The starting design was a 114-residue nanobody directed at a tail assembly chaperone from an unclassified Rhodanobacter.

Target: MAGAGFHHHADIEARMLTTDTTSDTFTRTVKVRFATESGGFREGDFKASFRRITKERLDEFLDDEAGYTQSEVLDEVLTGVSGIGQKGEDGKIEELPPADQLKWVRNSIECCNAAFRDFFEAMRQDNGAEKTSKKRR

Starting nanobody: QVQLVESGGGLVQAGGSLRLSCAASGSHFDRSTAGWYRQAPGKQRELVAAITSDGSTTYADSVKGRFTLSRDNAKNTVYLQMNSLKPEDTAVYYCNVNRLFEYWGQGTQVTVSS

Co-folded model of the target and the binder:
């Protein structure tokens, strides 16, 4: 039985990263605000599925000379959306088919801005140790 | 990093006109969506007008027919021509440019007196 200050070989190996540690996709709950005519706002959220990209690809997107747009990045990384519905004939809210949800989100400036922000925050914040690291060279 | 420099704000009597300009630094302005938002005291910032890279424009209902948005990609500049100004147009006007990330200007005050 290992104490708090003693690390067993199996404990060390259980924390070892392997090349398959991360999935090709990940999910975030994206919070969105919509302005209203009265000057207030409405809040909502949806779940976004994102393709994980490499650091090299992220650096390519961030290269100002390449000229990538938000839309082009989302075309590559936003693979799915859930949590978007509409009222049916009976007044009950029904979730839209997956392709229709993605289309609706992609046609919403507010949703695209929020999804894009959450994607880059996830790619950078999920590597939070790196934001304090000096391992460039 | 993109920096935005606004100009053209000021005090004007109702019925008058102003032209706001926003010059953007950086590259690929022609691929951006650019426009103007405004915020009156105690109110939420609201879209006034936006123009996409392909030239499509969107206007708030309250300014349609009075305001005209245009862009000059050679000068990395977006313009807001504001005609027939009303006291309710009084606000701080913010330039917004969005290609990859969203950038905001510092704001320019527009005051319309009756």
């Amino acid at each position: 039985m290992a104490g708090a200050g003693f690390h067993h070989h199996a404990d060390i190996e259980a924390r070892m990263l392997t090349t398959d540690t991360t999935s090709d996709t990940f999910t975030r709950t994206v919070k969105v605000r919509f302005a209203t005519e009265s000057g207030g706002f409405r809040e909502g959220d949806f779940k976004a599925s994102f393709r994980r990209i490499t650091k090299e690809r992220l650096d390519e997107f961030l290269d100002d000379e390449a000229g990538y747009t938000q839309s082009e990045v989302l075309d590559e990384v936003l693979t799915g959306v859930s949590g978007i519905g509409q009222k049916g004939e009976d007044g009950k809210i029904e979730e839209l088919p997956p392709a229709d949800q993605l289309k609706w989100v992609r046609n919403s400036i507010e949703c695209c801005n929020a999804a894009f922000r959450d994607f880059f925050e996830a790619m950078r914040q999920d590597n939070g140790a790196e934001k304090t690291s000096k391992k460039r060279r | 990093q993109v920096q935005l420099v606004e100009s053209g704000g000021g005090l004007v009597q109702a019925g008058g006109s102003l032209r706001l300009s926003c010059a953007a630094s950086g590259s690929h302005f022609d691929r951006s969506t650019a426009g103007w938002y405004r915020q009156a005291p105690g109110k939420q910032r609201e879209l006034v007008a936006a123009i996409t890279s392909d030239g499509s424009t969107t206007y708030a209902d309250s300014v349609k027919g009075r305001f005209t948005l245009s862009r000059d990609n050679a000068k990395n500049t977006v313009y807001l021509q504001m005609n027939s100004l009303k006291p309710e147009d009084t606000a701080v006007y913010y330039c917004n440019v969005n290609r990859l990330f969203e950038y905001w200007g510092q704001g320019t005050q527009v005051t319309v007196s009756s």

Residues are numbered sequentially along each chain, not by an antibody scheme. All structures and effects on binding were computed, and none has been tested experimentally.

The nanobody sat mainly on the target's Gly67–Thr69 loop and nearby helices. From CDR1, Ser27, His28 and Arg31 hydrogen-bonded to target Asp64, Glu65 and Gly67, respectively. From CDR3, Arg99 reached Asp64 and the loop, while Leu100 and Phe101 lay in a hydrophobic patch formed by target Leu62, Phe116 and Phe120. Framework Gln44 rested against target Phe41. Each mutant was compared with the baseline, the best design up to that point, and all replacements were in the nanobody.

The first mutant changed phenylalanine 101 to alanine and glutamate 102 to aspartate, and it appeared to impair predicted binding severely. Phe101 had covered the hydrophobic patch, whereas Glu102 only grazed target Asn113. The mutant could not be placed reliably. Losing the ring was a plausible cause, but the two replacements were not separated.

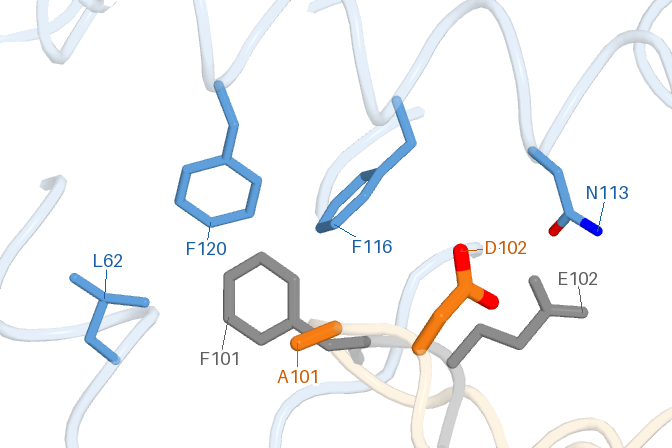
Phenylalanine 101 to alanine and glutamate 102 to aspartate near target Leu62, Asn113, Phe116 and Phe120, with old side chains gray, new ones orange and target residues blue. Here and below, any dashes link polar atoms that lie close in one sampled model; the description keeps to bonds found in a majority of the models.

The mutant with serine 27 to arginine and phenylalanine 101 to tryptophan was predicted to bind more avidly than the baseline. Ser27 had hydrogen-bonded to target Asp64; arginine formed a salt bridge there and leaned on Glu65, which His28 stopped resting against. Tryptophan kept target Phe116 and Phe120 and exchanged Leu62 for Lys134. Charge pairing and a broader ring could each have helped. Both were carried forward.

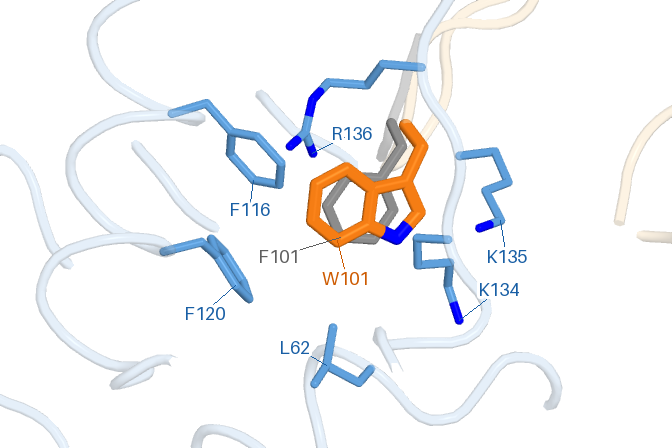
Phenylalanine 101 to tryptophan, with target Leu62, Phe116, Phe120 and Lys134.

Taken on its own, glutamate 102 to arginine appeared to disfavor binding strongly in the model. Glu102 had by now formed a hydrogen bond to target Asn113, and the mutant had no dependable placement. That contact alone did not explain so large an effect.

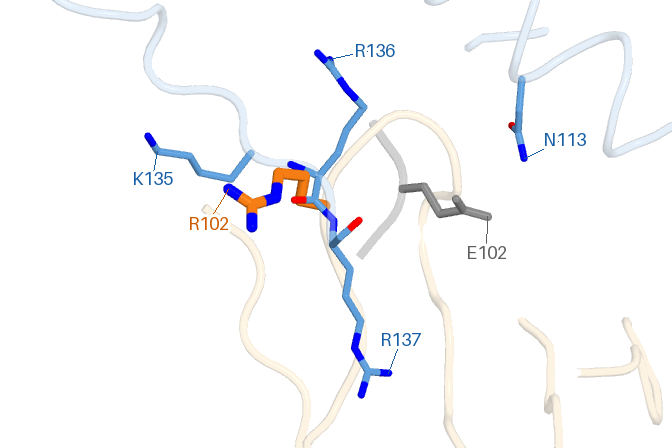
Glutamate 102 to arginine, laid onto the baseline pose near target Asn113, Lys135, Arg136 and Arg137.

Modeled next was histidine 28 to threonine, which appeared to weaken predicted binding greatly. His28 had hydrogen-bonded to the backbone of target Asp64 and Glu65 and lain against Gly67. No trustworthy complex emerged, perhaps because threonine was too short to reach those groups.

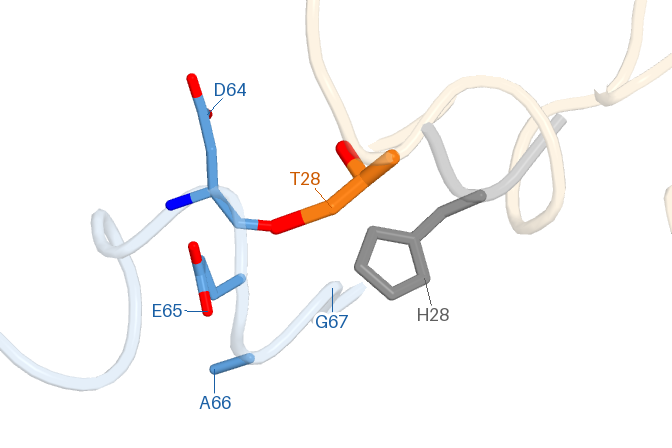
Histidine 28 to threonine, with target Asp64 through Gly67.

The arginine 31 to glutamine mutant was expected to bind far less avidly than the baseline. Arg31 had bonded to the backbone of target Gly67, touched Thr69 and formed a salt bridge with Glu72. With glutamine the binding position was uncertain, suggesting that this acidic neighborhood needed arginine's reach or charge.

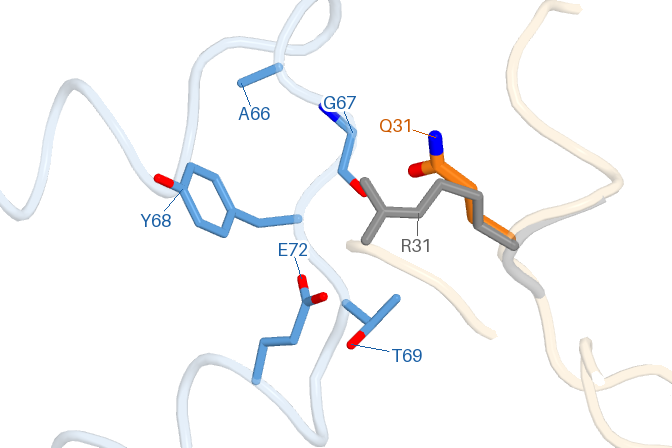
Arginine 31 to glutamine, laid onto the baseline pose beside target Gly67, Thr69 and Glu72.

Taken together, arginine 27 to asparagine and arginine 99 to threonine were predicted to disfavor binding heavily. Both salt bridges to target Asp64 disappeared, although Asn27 still hydrogen-bonded to it. Thr99 kept the backbone bond to target Gln70 but gave up arginine's hold on Gly67, Tyr68 and Thr69. Nanobody Asn98 also lost its bond to target Asn113. The cost could not be divided between the replacements.

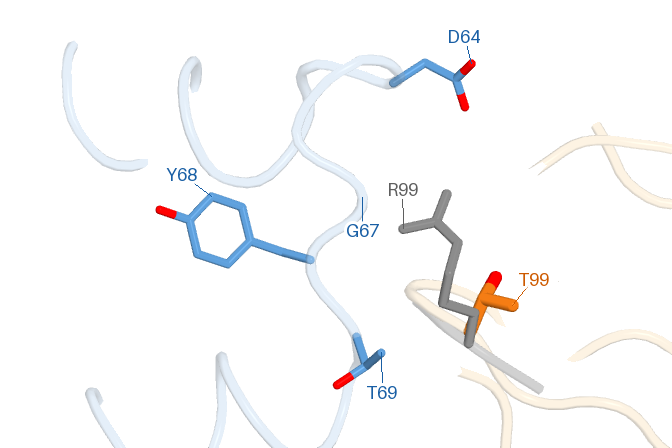
Arginine 99 to threonine, with target Asp64, Gly67, Tyr68 and Thr69.

Histidine 28 to valine, when modeled, appeared to impair binding severely. The complex could not be predicted with assurance. Valine's side chain has no hydrogen-bonding group, so it could not have reproduced histidine's bonds to the target backbone.

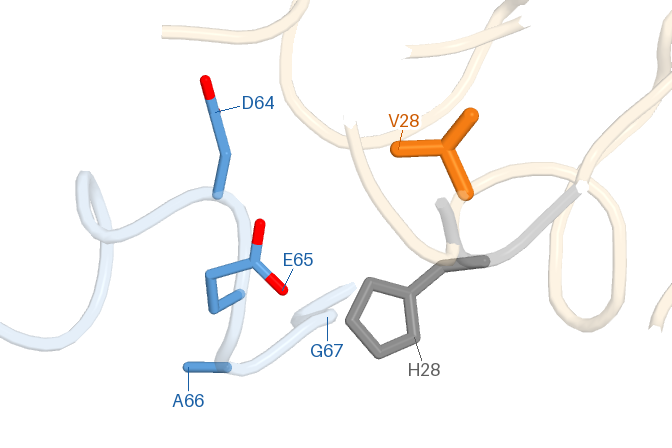
Histidine 28 to valine, with target Asp64 through Gly67.

The arginine 99 to asparagine mutant was predicted to bind much less avidly than the baseline. It found no reliable position. A short, neutral side chain presumably could not both pair with target Asp64 and bond to the loop backbone, and here position 99 alone had changed.

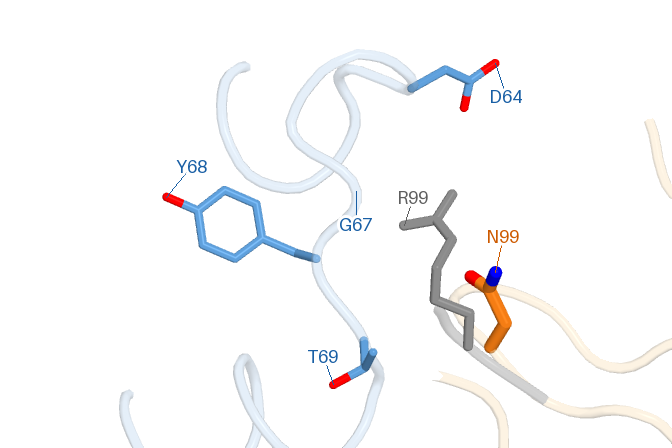
Arginine 99 to asparagine, with target Asp64, Gly67, Tyr68 and Thr69.

By itself, leucine 100 to isoleucine appeared to disfavor predicted binding. Leucine had touched target Leu62 and Phe116; isoleucine kept Phe116 but met Tyr68 and Thr69 in place of Leu62. Nanobody Arg27 also shifted its packing from Glu65 to Asp64. Branching nearer the backbone probably fitted the patch less well, despite equal size.

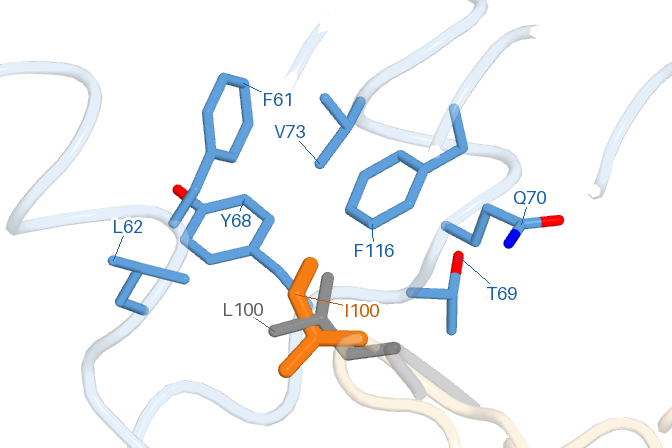
Leucine 100 to isoleucine, with target Leu62, Tyr68, Thr69 and Phe116.

Modeling leucine 100 to glutamine indicated a large loss of binding. No convincing complex formed. A polar amide was probably a poor substitute for leucine against target Leu62 and Phe116, where it would find few hydrogen-bond partners.

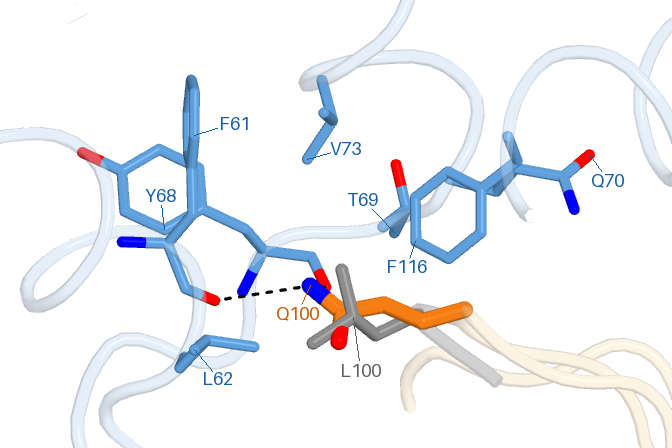
Leucine 100 to glutamine, with target Phe61, Leu62, Val73 and Phe116.

The asparagine 98 to isoleucine mutant was expected to bind more avidly than the baseline. This CDR3 position traded a hydrogen bond to target Asn113 for packing against Gln70, and nanobody Leu100 gained a backbone hydrogen bond to Gln70. The nonpolar side chain may have seated CDR3 more snugly. Ile98 was carried forward.

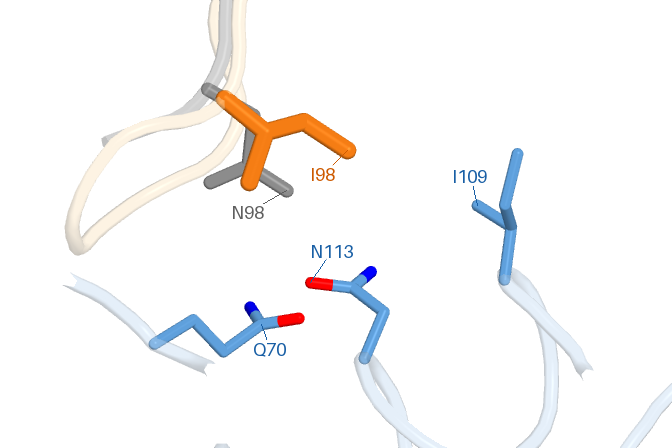
Asparagine 98 to isoleucine, with target Gln70, Ile109 and Asn113.

Glutamate 102 to arginine, tried on this new baseline, appeared to favor binding in the model. Arginine gave up the hydrogen bond to target Asn113 but stayed against it and formed a salt bridge with Glu110. Framework Tyr37 also gained a hydrogen bond to Glu110. The earlier mutant with this replacement differed only in having Asn98, so Ile98 apparently let CDR3 take advantage of the charge. Arg102 was kept.

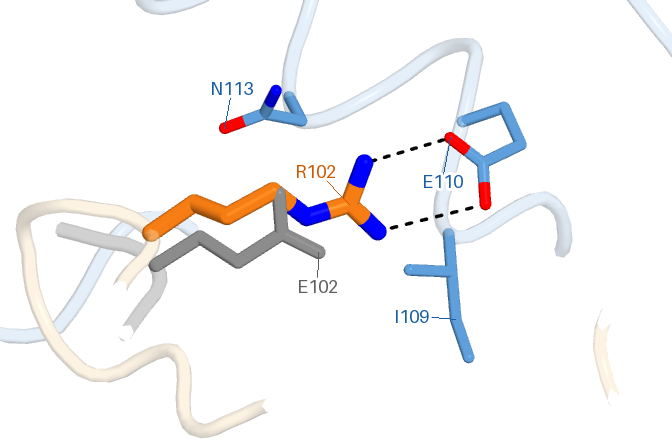
Glutamate 102 to arginine, with target Ile109, Glu110 and Asn113.

With histidine 28 to arginine, modeled binding appeared greatly impaired. Arginine retained target Glu65 and Gly67 but lost the bond to the Asp64 backbone. Nanobody Leu100 picked up Tyr68 and Thr69, while the Arg27 salt bridge, the Tyr37 hydrogen bond and the Gln44 contact with Phe41 all vanished. The longer side chain seemed to have shifted the whole nanobody.

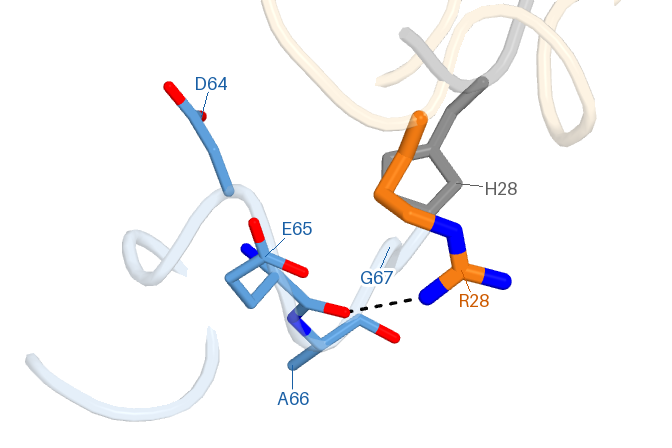
Histidine 28 to arginine, with target Asp64 through Gly67.

The mutant with arginine 99 to glutamate and leucine 100 to phenylalanine was predicted to bind far less avidly than the baseline. Its placement was unreliable. Glutamate would put negative charge beside target Asp64, and phenylalanine might crowd leucine's site; either could have been responsible.

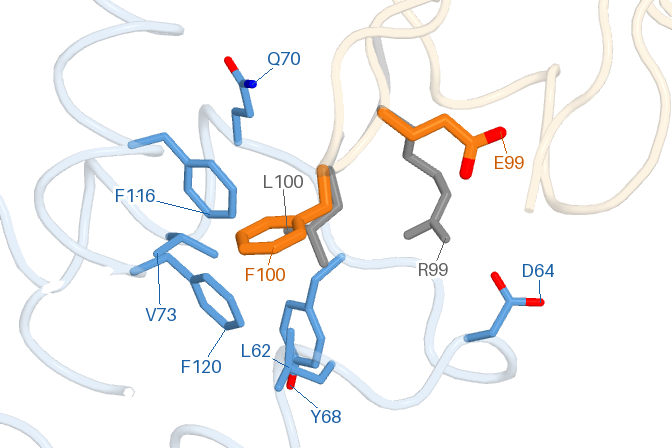
Arginine 99 to glutamate and leucine 100 to phenylalanine, laid onto the baseline pose near target Leu62, Asp64, Gln70 and Phe116.

Alone, leucine 100 to tyrosine was predicted to disfavor binding strongly. The model could not settle on a complex. The space beside target Leu62 and Phe116 probably suited neither the bulky ring nor its hydroxyl.

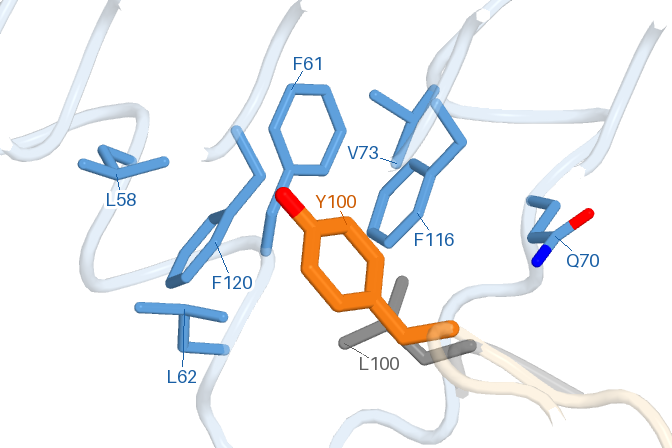
Leucine 100 to tyrosine, with target Phe61, Leu62, Phe116 and Phe120.

Arginine 102 to tyrosine appeared to impair modeled binding severely. Tyrosine still lay against target Asn113, but the salt bridge to Glu110 was gone, as was nanobody Tyr37's bond to it. Packing alone seemed unable to replace the charge pair.

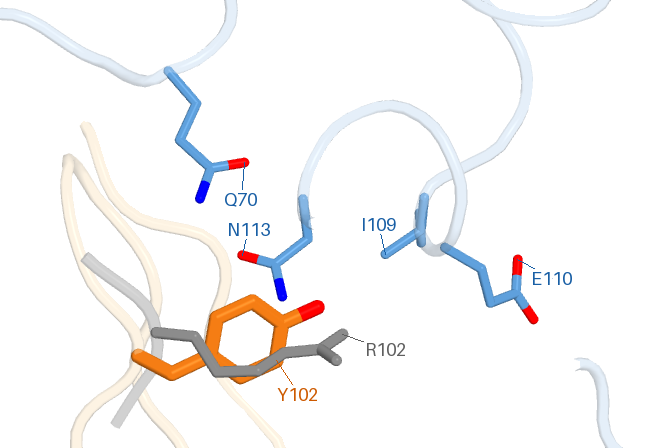
Arginine 102 to tyrosine, with target Gln70, Ile109, Glu110 and Asn113.

The best design carried Arg27, Ile98, Trp101 and Arg102. It had a confidently modeled interface and was predicted to bind far better than the start.

Final nanobody: QVQLVESGGGLVQAGGSLRLSCAASGRHFDRSTAGWYRQAPGKQRELVAAITSDGSTTYADSVKGRFTLSRDNAKNTVYLQMNSLKPEDTAVYYCNVIRLWRYWGQGTQVTVSS

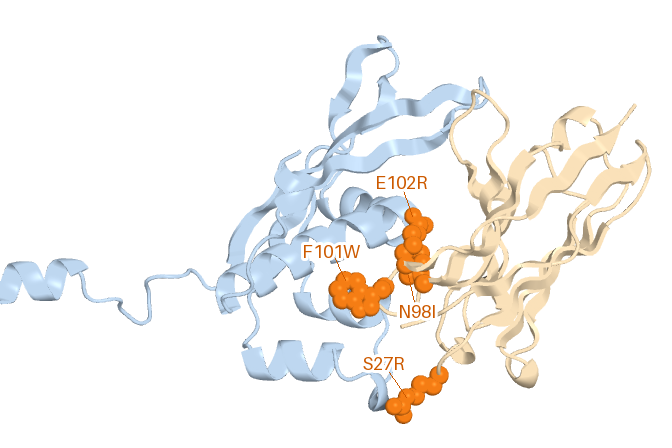
The final complex, with the target pale blue, the nanobody pale orange and side chains that differ from the start as orange spheres.

Overall, the predictions favored positive charge facing the target's acidic residues: arginine at nanobody position 99 for Asp64 and the adjoining loop, and at 102 for Glu110, provided isoleucine occupied 98 against Gln70. They favored His28 and Arg31 for bonding to the target backbone between Asp64 and Gly67. The patch of Leu62, Phe116 and Phe120 was best served by leucine at 100 and a large aromatic at 101, although Trp101 and the Asp64-facing Arg27 were favored only as a pair. The predictions argued against short or acidic side chains at 99, neutral substitutes at 31 or 102, smaller or longer residues at 28, and polar, aromatic or differently branched ones at 100.